Side-chain swaps in a minibinder against a cysteine hydrolase family protein

A binder at this site had to cover exposed hydrophobic side chains while accommodating the charged and polar groups around them, which are costly to strip of water. The target was a cysteine hydrolase family protein from Pseudomonadota, possibly a single domain of it. All structures and binding outcomes described here were computed, not measured.

Target sequence: MSKALLVVDMQAGLFLTPPEPWRAGQVLERINRLADRARSAGVPVIYVQHDGEPGSELEPGCIGWQLHPGLERTGNDWVVRKTACDAFFETELKATLEKLYVTDLVVTGYATEFCVDTSIRRAASEGFNVILASDAHTTRDRPHQRAEAIVAHHNWVWGEFIQPRNPMRLQQAEEIHF

Starting binder sequence: DDDDDDEEEYKELIEPMRVALKIEKETRRSGNKELDKLAVKYFEALQDAIEEVRERMARRRRRR

A model of the two together, with the target as the first chain:
Amino acid sequence: MSKALLVVDMQAGLFLTPPEPWRAGQVLERINRLADRARSAGVPVIYVQHDGEPGSELEPGCIGWQLHPGLERTGNDWVVRKTACDAFFETELKATLEKLYVTDLVVTGYATEFCVDTSIRRAASEGFNVILASDAHTTRDRPHQRAEAIVAHHNWVWGEFIQPRNPMRLQQAEEIHF
Amino acid sequence: DDDDDDEEEYKELIEPMRVALKIEKETRRSGNKELDKLAVKYFEALQDAIEEVRERMARRRRRR
Repeated sequence: MSKALLVVDMQAGLFLTPPEPWRAGQVLERINRLADRARSAGVPVIYVQHDGEPGSELEPGCIGWQLHPGLERTGNDWVVRKTACDAFFETELKATLEKLYVTDLVVTGYATEFCVDTSIRRAASEGFNVILASDAHTTRDRPHQRAEAIVAHHNWVWGEFIQPRNPMRLQQAEEIHF
Repeated sequence: DDDDDDEEEYKELIEPMRVALKIEKETRRSGNKELDKLAVKYFEALQDAIEEVRERMARRRRRR
């Protein structure tokens, strides 16, 4: 087995606090379809859950911290907790992937220009083959740019990303096979 | 159809979850621990209901 599905920070506080992320419902459904296909092929599904600071919306134990209630999860799925944008930073993610003999990561989630971008660049430098589900990550409007443009720009950047031995690949969610 | 009914039920359950989230944020700020616990319990009950709806939707997709 060589693939895993990584679902980054799909949490209630990030998705249910208005205004919602760009195409939030569509991204959620694409992630659920990917997860179902992964499980049907015996491929691990790993949810990354961000632990926010005390008092913040993502503080452990509060409603906002909970994984998105619309995610179709199973008891056999993995959950990895993190405190930085980088999902590998001081987490069990690398060890879990190595234990499962994972070489290829299909990456989805929130937010495109923060935790998704940071984690895939880290994964590429760690030697993983990164596959971006190009329509299964999202963000919000930011001070200088609209969410749709941020998503499009980052997909373009990742497709051009210089990683000699393990270049990043982009695929639409429905075209990803496990 | 059944897909439309399940999607509508999901949407109907999501809005109360947004309310629970808002209430919890306000009660944490005010320090009302009892009301905060009630908001969390309410969210958890909604979560269980949503899981049931999502399971029905998943079963229907497998039959297609």

The 64-residue binder laid two helices across the target's Leu16, Ile63 and Pro69, a patch bordered by several glutamates. In each trial, a script applied swaps to the best design so far.

In the first trial, Val40Leu and Phe43Tyr probably improved binding, according to the prediction. Leu40, like the valine, only grazed the target, and Tyr43 kept an aromatic ring against target Ile63 and Gln66. New hydrogen bonds appeared elsewhere, from binder Gln47 to target Gln66 and from binder Arg54 to the backbone of target Gly70. The larger side chains may have reseated the second helix. Both swaps were carried forward.

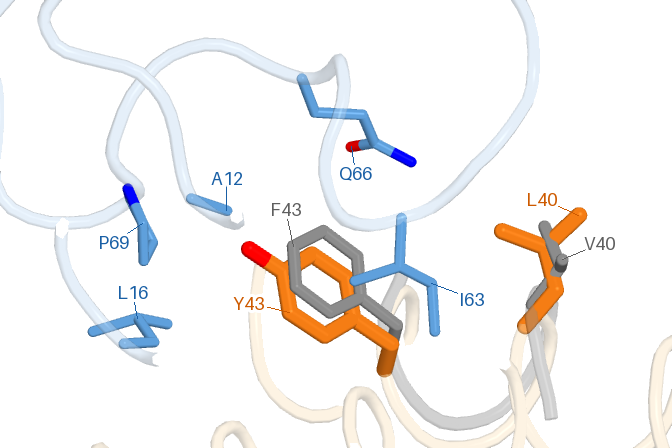
Phe43Tyr and Val40Leu near target Ile63 and Gln66, with old side chains gray, new ones orange and target residues blue. The close-ups each come from a single predicted structure, whose polar contacts are dashed; only those that persist from model to model count as bonds in the text.

Next came Leu21Ala and Lys25Asp, which here lowered predicted binding. Leu21 had rested against target Ile63, which alanine scarcely reached. Lys25 had formed a salt bridge with target Glu57, whereas aspartate offered it a like charge. Either loss could explain the decline, and the pair was discarded.

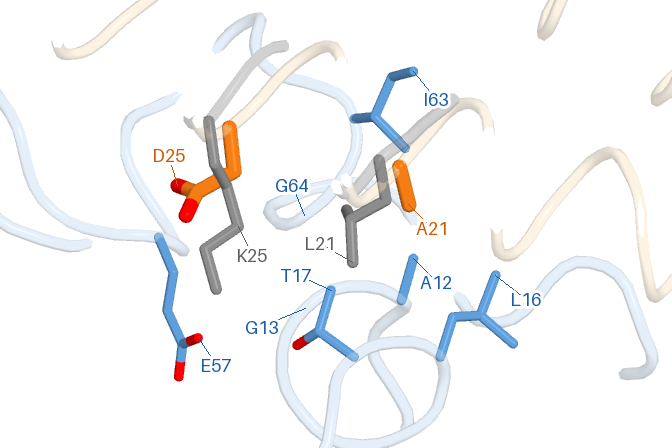
Leu21Ala and Lys25Asp near target Glu57 and Ile63.

For Tyr43Phe with Arg54Gln, the affinity prediction was a large decline from the best design so far. Phe43 retained the ring's contacts and added target Pro69. Gln54 still hydrogen-bonded to the backbone of target Gly70 but, being neutral, lost arginine's salt bridges to target Glu29 and Glu72. The missing charge was a plausible cause, although reversing the earlier swap may also have contributed.

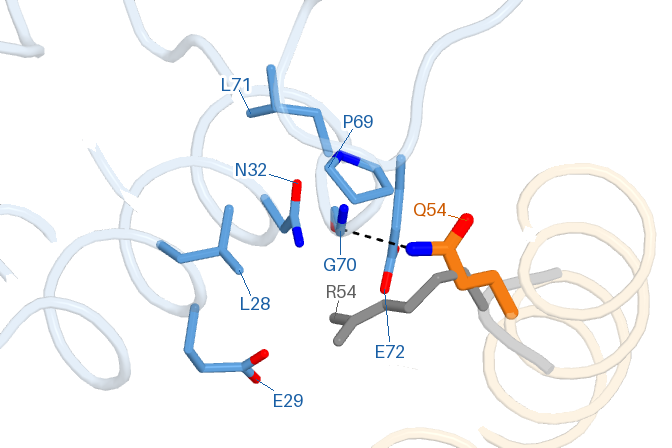
Arg54Gln near target Glu29, Gly70 and Glu72.

Relative to the best design so far, Leu40Phe, Tyr43Ile and Ile50Ser gave a much poorer predicted binder. Tyr43 had lain against target Ile63 and Gln66, and Ile50 against target Pro69. The variant could not be placed reliably, so its contacts were unknown. Small, polar serine would be expected to cover proline poorly, but no single swap could be blamed.

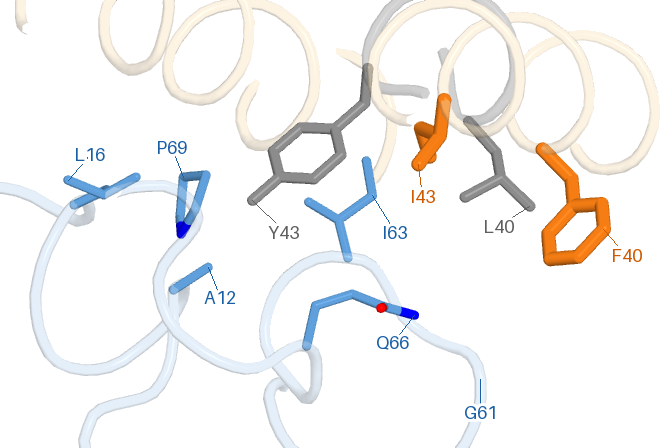
Tyr43Ile and Leu40Phe near target Ile63, Gln66 and Pro69.

In this binder, Leu21Tyr with Arg54Glu sharply reduced modelled binding. Tyrosine reached beyond target Ile63 to Gly13, Leu16 and Gly64, but binder Arg18 and Glu24 lost hydrogen bonds to the target backbone. Glu54 gave up both salt bridges and set a negative charge beside target Glu72. Repulsion and lost polar bonds probably outweighed any benefit of the wider packing.

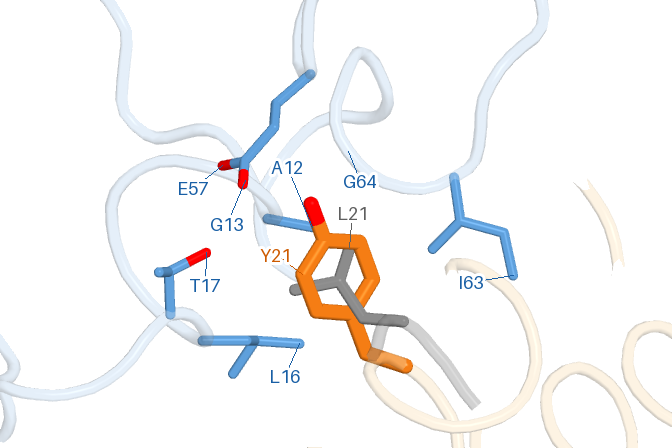
Leu21Tyr near target Gly13, Leu16, Ile63 and Gly64.

Arg28Tyr, Tyr43Phe and Arg62Asn probably impaired binding, as modelled. Tyr28 kept a hydrogen bond to the backbone of target Gly55, but lost the one to Ser56 and the salt bridge to Glu59. Asn62 gave up the salt bridge to target Asp36, while Phe43 packed as tyrosine had. The removal of two charge pairs offered a likely explanation.

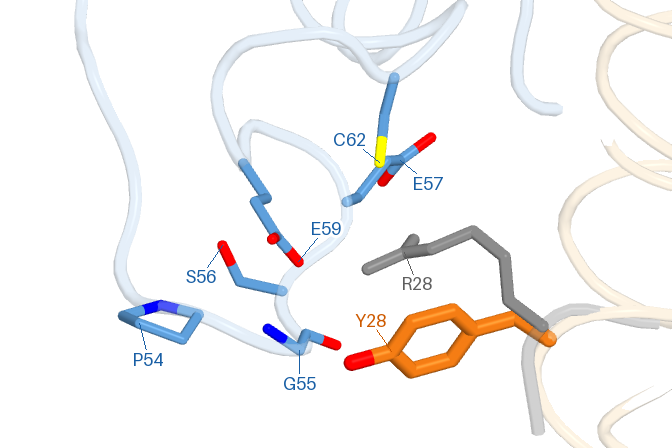
Arg28Tyr near target Gly55, Ser56 and Glu59.

The next trial combined Leu21Ile, Arg28Glu and Arg61Val, and here predicted binding fell steeply. Leu21 had touched target Ile63, Arg28 had paired with target Glu59, and Arg61 with target Asp36 and Glu72. No dependable arrangement emerged for the variant, so a mismatch with these acidic residues could only be inferred.

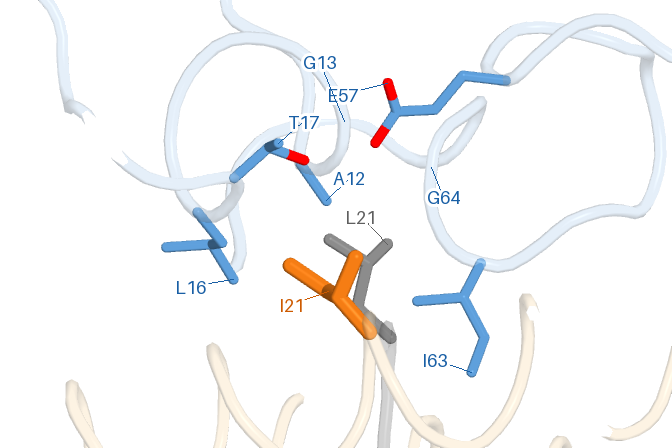
Leu21Ile, laid onto the earlier design's pose, near target Leu16 and Ile63.

The affinity computed for Leu40Tyr with Arg54Thr marked a decline from the best design so far. Tyr40 packed against target Ile63 and hydrogen-bonded to Gln66, both of which leucine had only brushed, but binder Tyr43 and Gln47 lost their hold on that glutamine. Thr54 stayed against target Gly70 and Glu72 without arginine's salt bridges or backbone hydrogen bond. The new contacts apparently did not repay these losses.

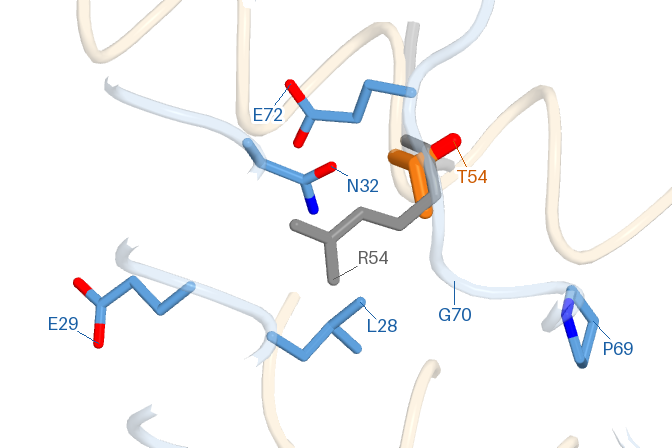
Arg54Thr near target Glu29, Gly70 and Glu72.

Compared with the best design so far, Met17Gln, Ile50Leu and Arg54Leu made a far poorer binder in the prediction. Met17 and Ile50 had both touched target Pro69, and leucine could not reproduce the salt bridges of Arg54. The variant's placement was too uncertain for its contacts to explain the result.

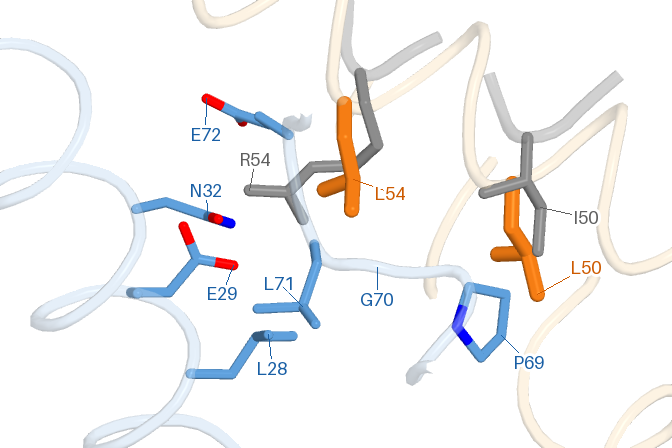
Arg54Leu and Ile50Leu, laid onto the earlier design's pose, near target Glu29, Pro69 and Glu72.

In this binder, Met17Gln, Glu24Gln and Glu44Asn boosted predicted binding. Gln17 still lay against target Pro69, and Gln24 kept the hydrogen bond to the backbone of target Ile63. Glu44 had lacked a stable partner, whereas Asn44 hydrogen-bonded to target Gln66, and binder Gln47 switched from that residue to the backbone of target Pro69. Neutral amides both donate and accept hydrogen bonds, and shedding two negative charges may also have suited the acidic surface. All three swaps were kept.

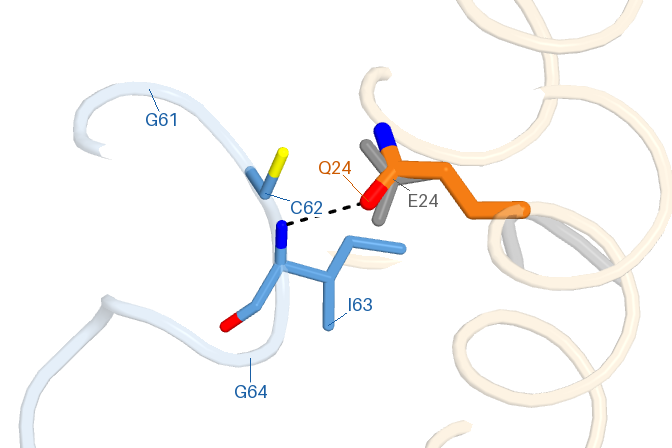
Glu24Gln near target Cys62 and Ile63.

Ala20Leu and Asp36Ala probably improved binding, the model indicated. Leu20, like alanine, only skimmed target Ile63, and binder position 36 had no lasting contact in either form. Elsewhere, binder Leu40 settled against target Ile63 and binder Arg62 gained a salt bridge to the target's own Asp36, while binder Arg18 lost a hydrogen bond. The benefit seemed indirect, perhaps because alanine favors helices more than aspartate does. Both swaps were carried forward.

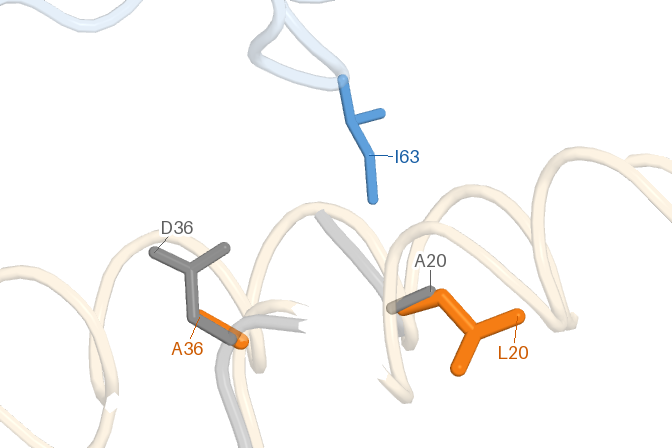
Ala20Leu and Asp36Ala, shown with target Ile63.

Tyr42Arg and Arg54Leu followed, and here they lowered computed binding. Neither residue at position 42 engaged the target steadily. Leu54 still touched target Gly70 and Glu72 but made none of arginine's polar bonds, and binder Gln17 slipped off target Pro69. A positive charge added elsewhere apparently could not replace one paired with the target's glutamates.

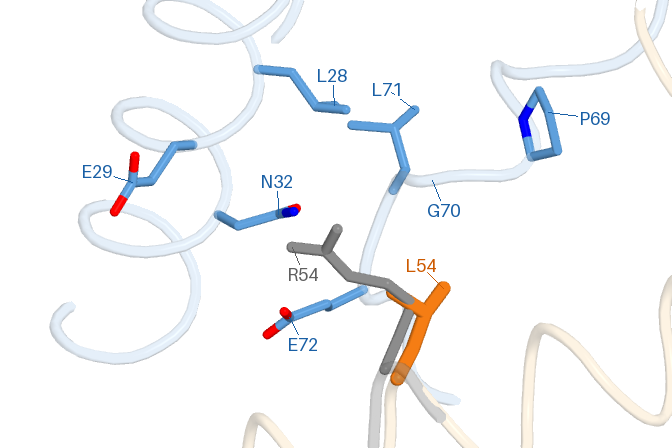
Arg54Leu near target Glu29, Gly70 and Glu72.

With Glu7Ala and Glu55Ala, predicted affinity showed no real departure from the best design so far. Neither position held a stable target contact before or after, suggesting that removing negative charge was not sufficient in itself. The swaps were not kept.

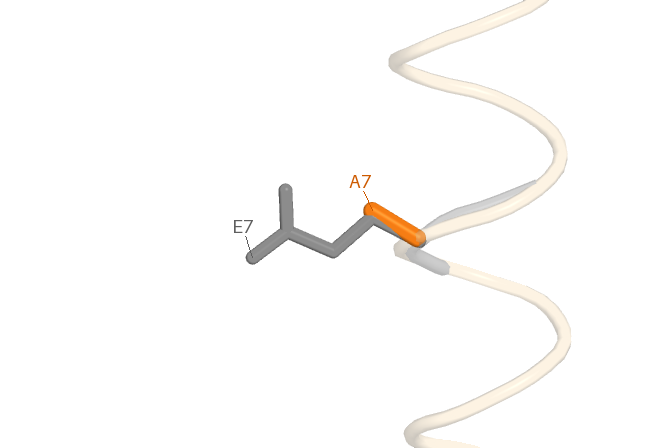
Glu7Ala, with no target residue close enough to be drawn.

Relative to the best design so far, Ile50Leu and Ala58Val produced a much poorer modelled binder. Val58 met target Glu72 more fully than alanine had, but Leu50 hardly reached target Pro69, and binder Ile14 and Gln47 also lost their contacts with that proline. Isoleucine branches closer to the backbone than leucine, a shape that may have fitted better, although the added bulk at position 58 could also have shifted the helix.

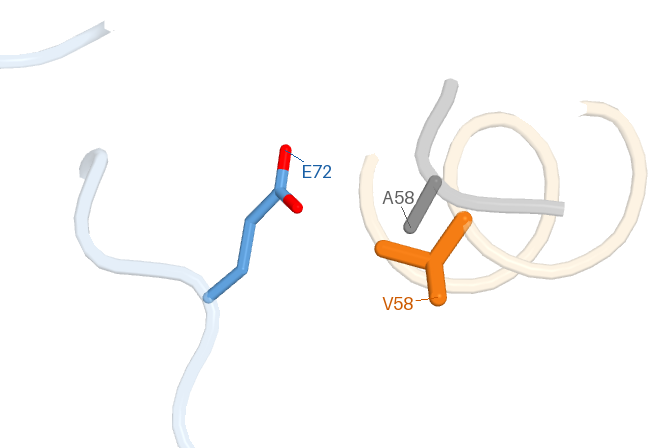
Ala58Val beside target Glu72.

In this binder, Gln17Asn with Arg54Gln greatly reduced expected binding. The shorter Asn17 still touched target Pro69. Gln54 hydrogen-bonded to the target backbone at Pro69 and Gly70 but lost both salt bridges, while binder Leu40 and Gln47 lost their packing on target Ile63 and Pro69, respectively. An extra backbone bond seemed a poor substitute for the charge pairs.

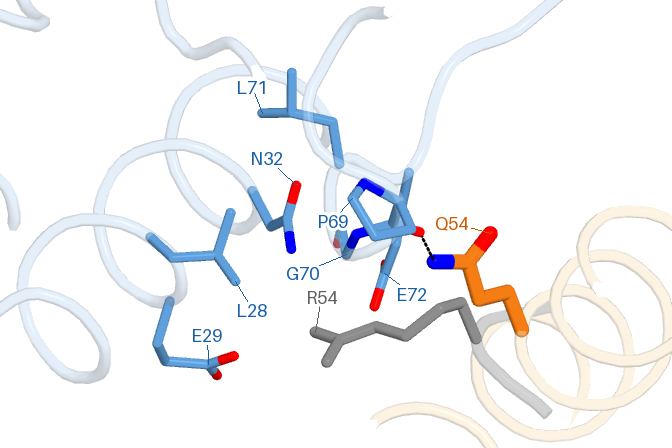
Arg54Gln near target Glu29, Pro69, Gly70 and Glu72.

The best design overall carried Met17Gln, Ala20Leu, Glu24Gln, Asp36Ala, Val40Leu, Phe43Tyr and Glu44Asn. It was predicted to bind far better than the starting design, and its interface was modelled with confidence.

Final binder sequence: DDDDDDEEEYKELIEPQRVLLKIQKETRRSGNKELAKLALKYYNALQDAIEEVRERMARRRRRR

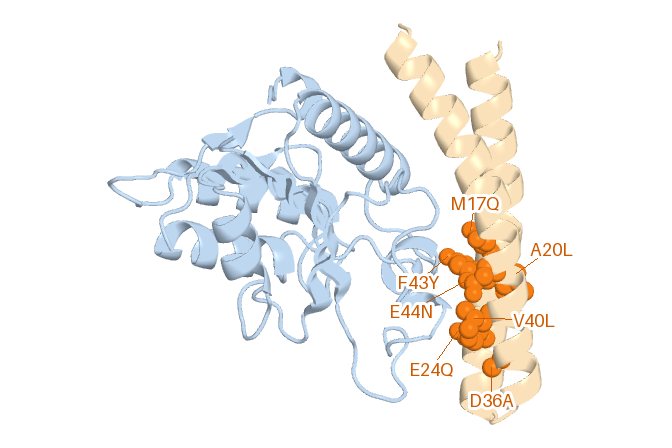
The final complex, with the target pale blue, the binder pale orange and side chains that differ from the start as orange spheres.

The predictions favored a closely fitted hydrophobic center, with binder Leu21, Leu40 and Tyr43 against target Ile63 and binder Ile50 against target Pro69. Around it they favored amides, with binder Gln24 and Gln47 bonding to the target backbone and binder Asn44 to target Gln66. At the rim they favored long, positive side chains facing the target's acids: Lys25 for Glu57, Arg28 for Glu59, Arg62 for Asp36 and, most consistently, Arg54 for Glu29 and Glu72. Every variant that replaced Arg54 fared worse, although no swap was tested alone. The changes to avoid, on this computed evidence, were neutralizing or reversing those paired charges and altering the size or branching of the side chains at binder positions 21 and 50.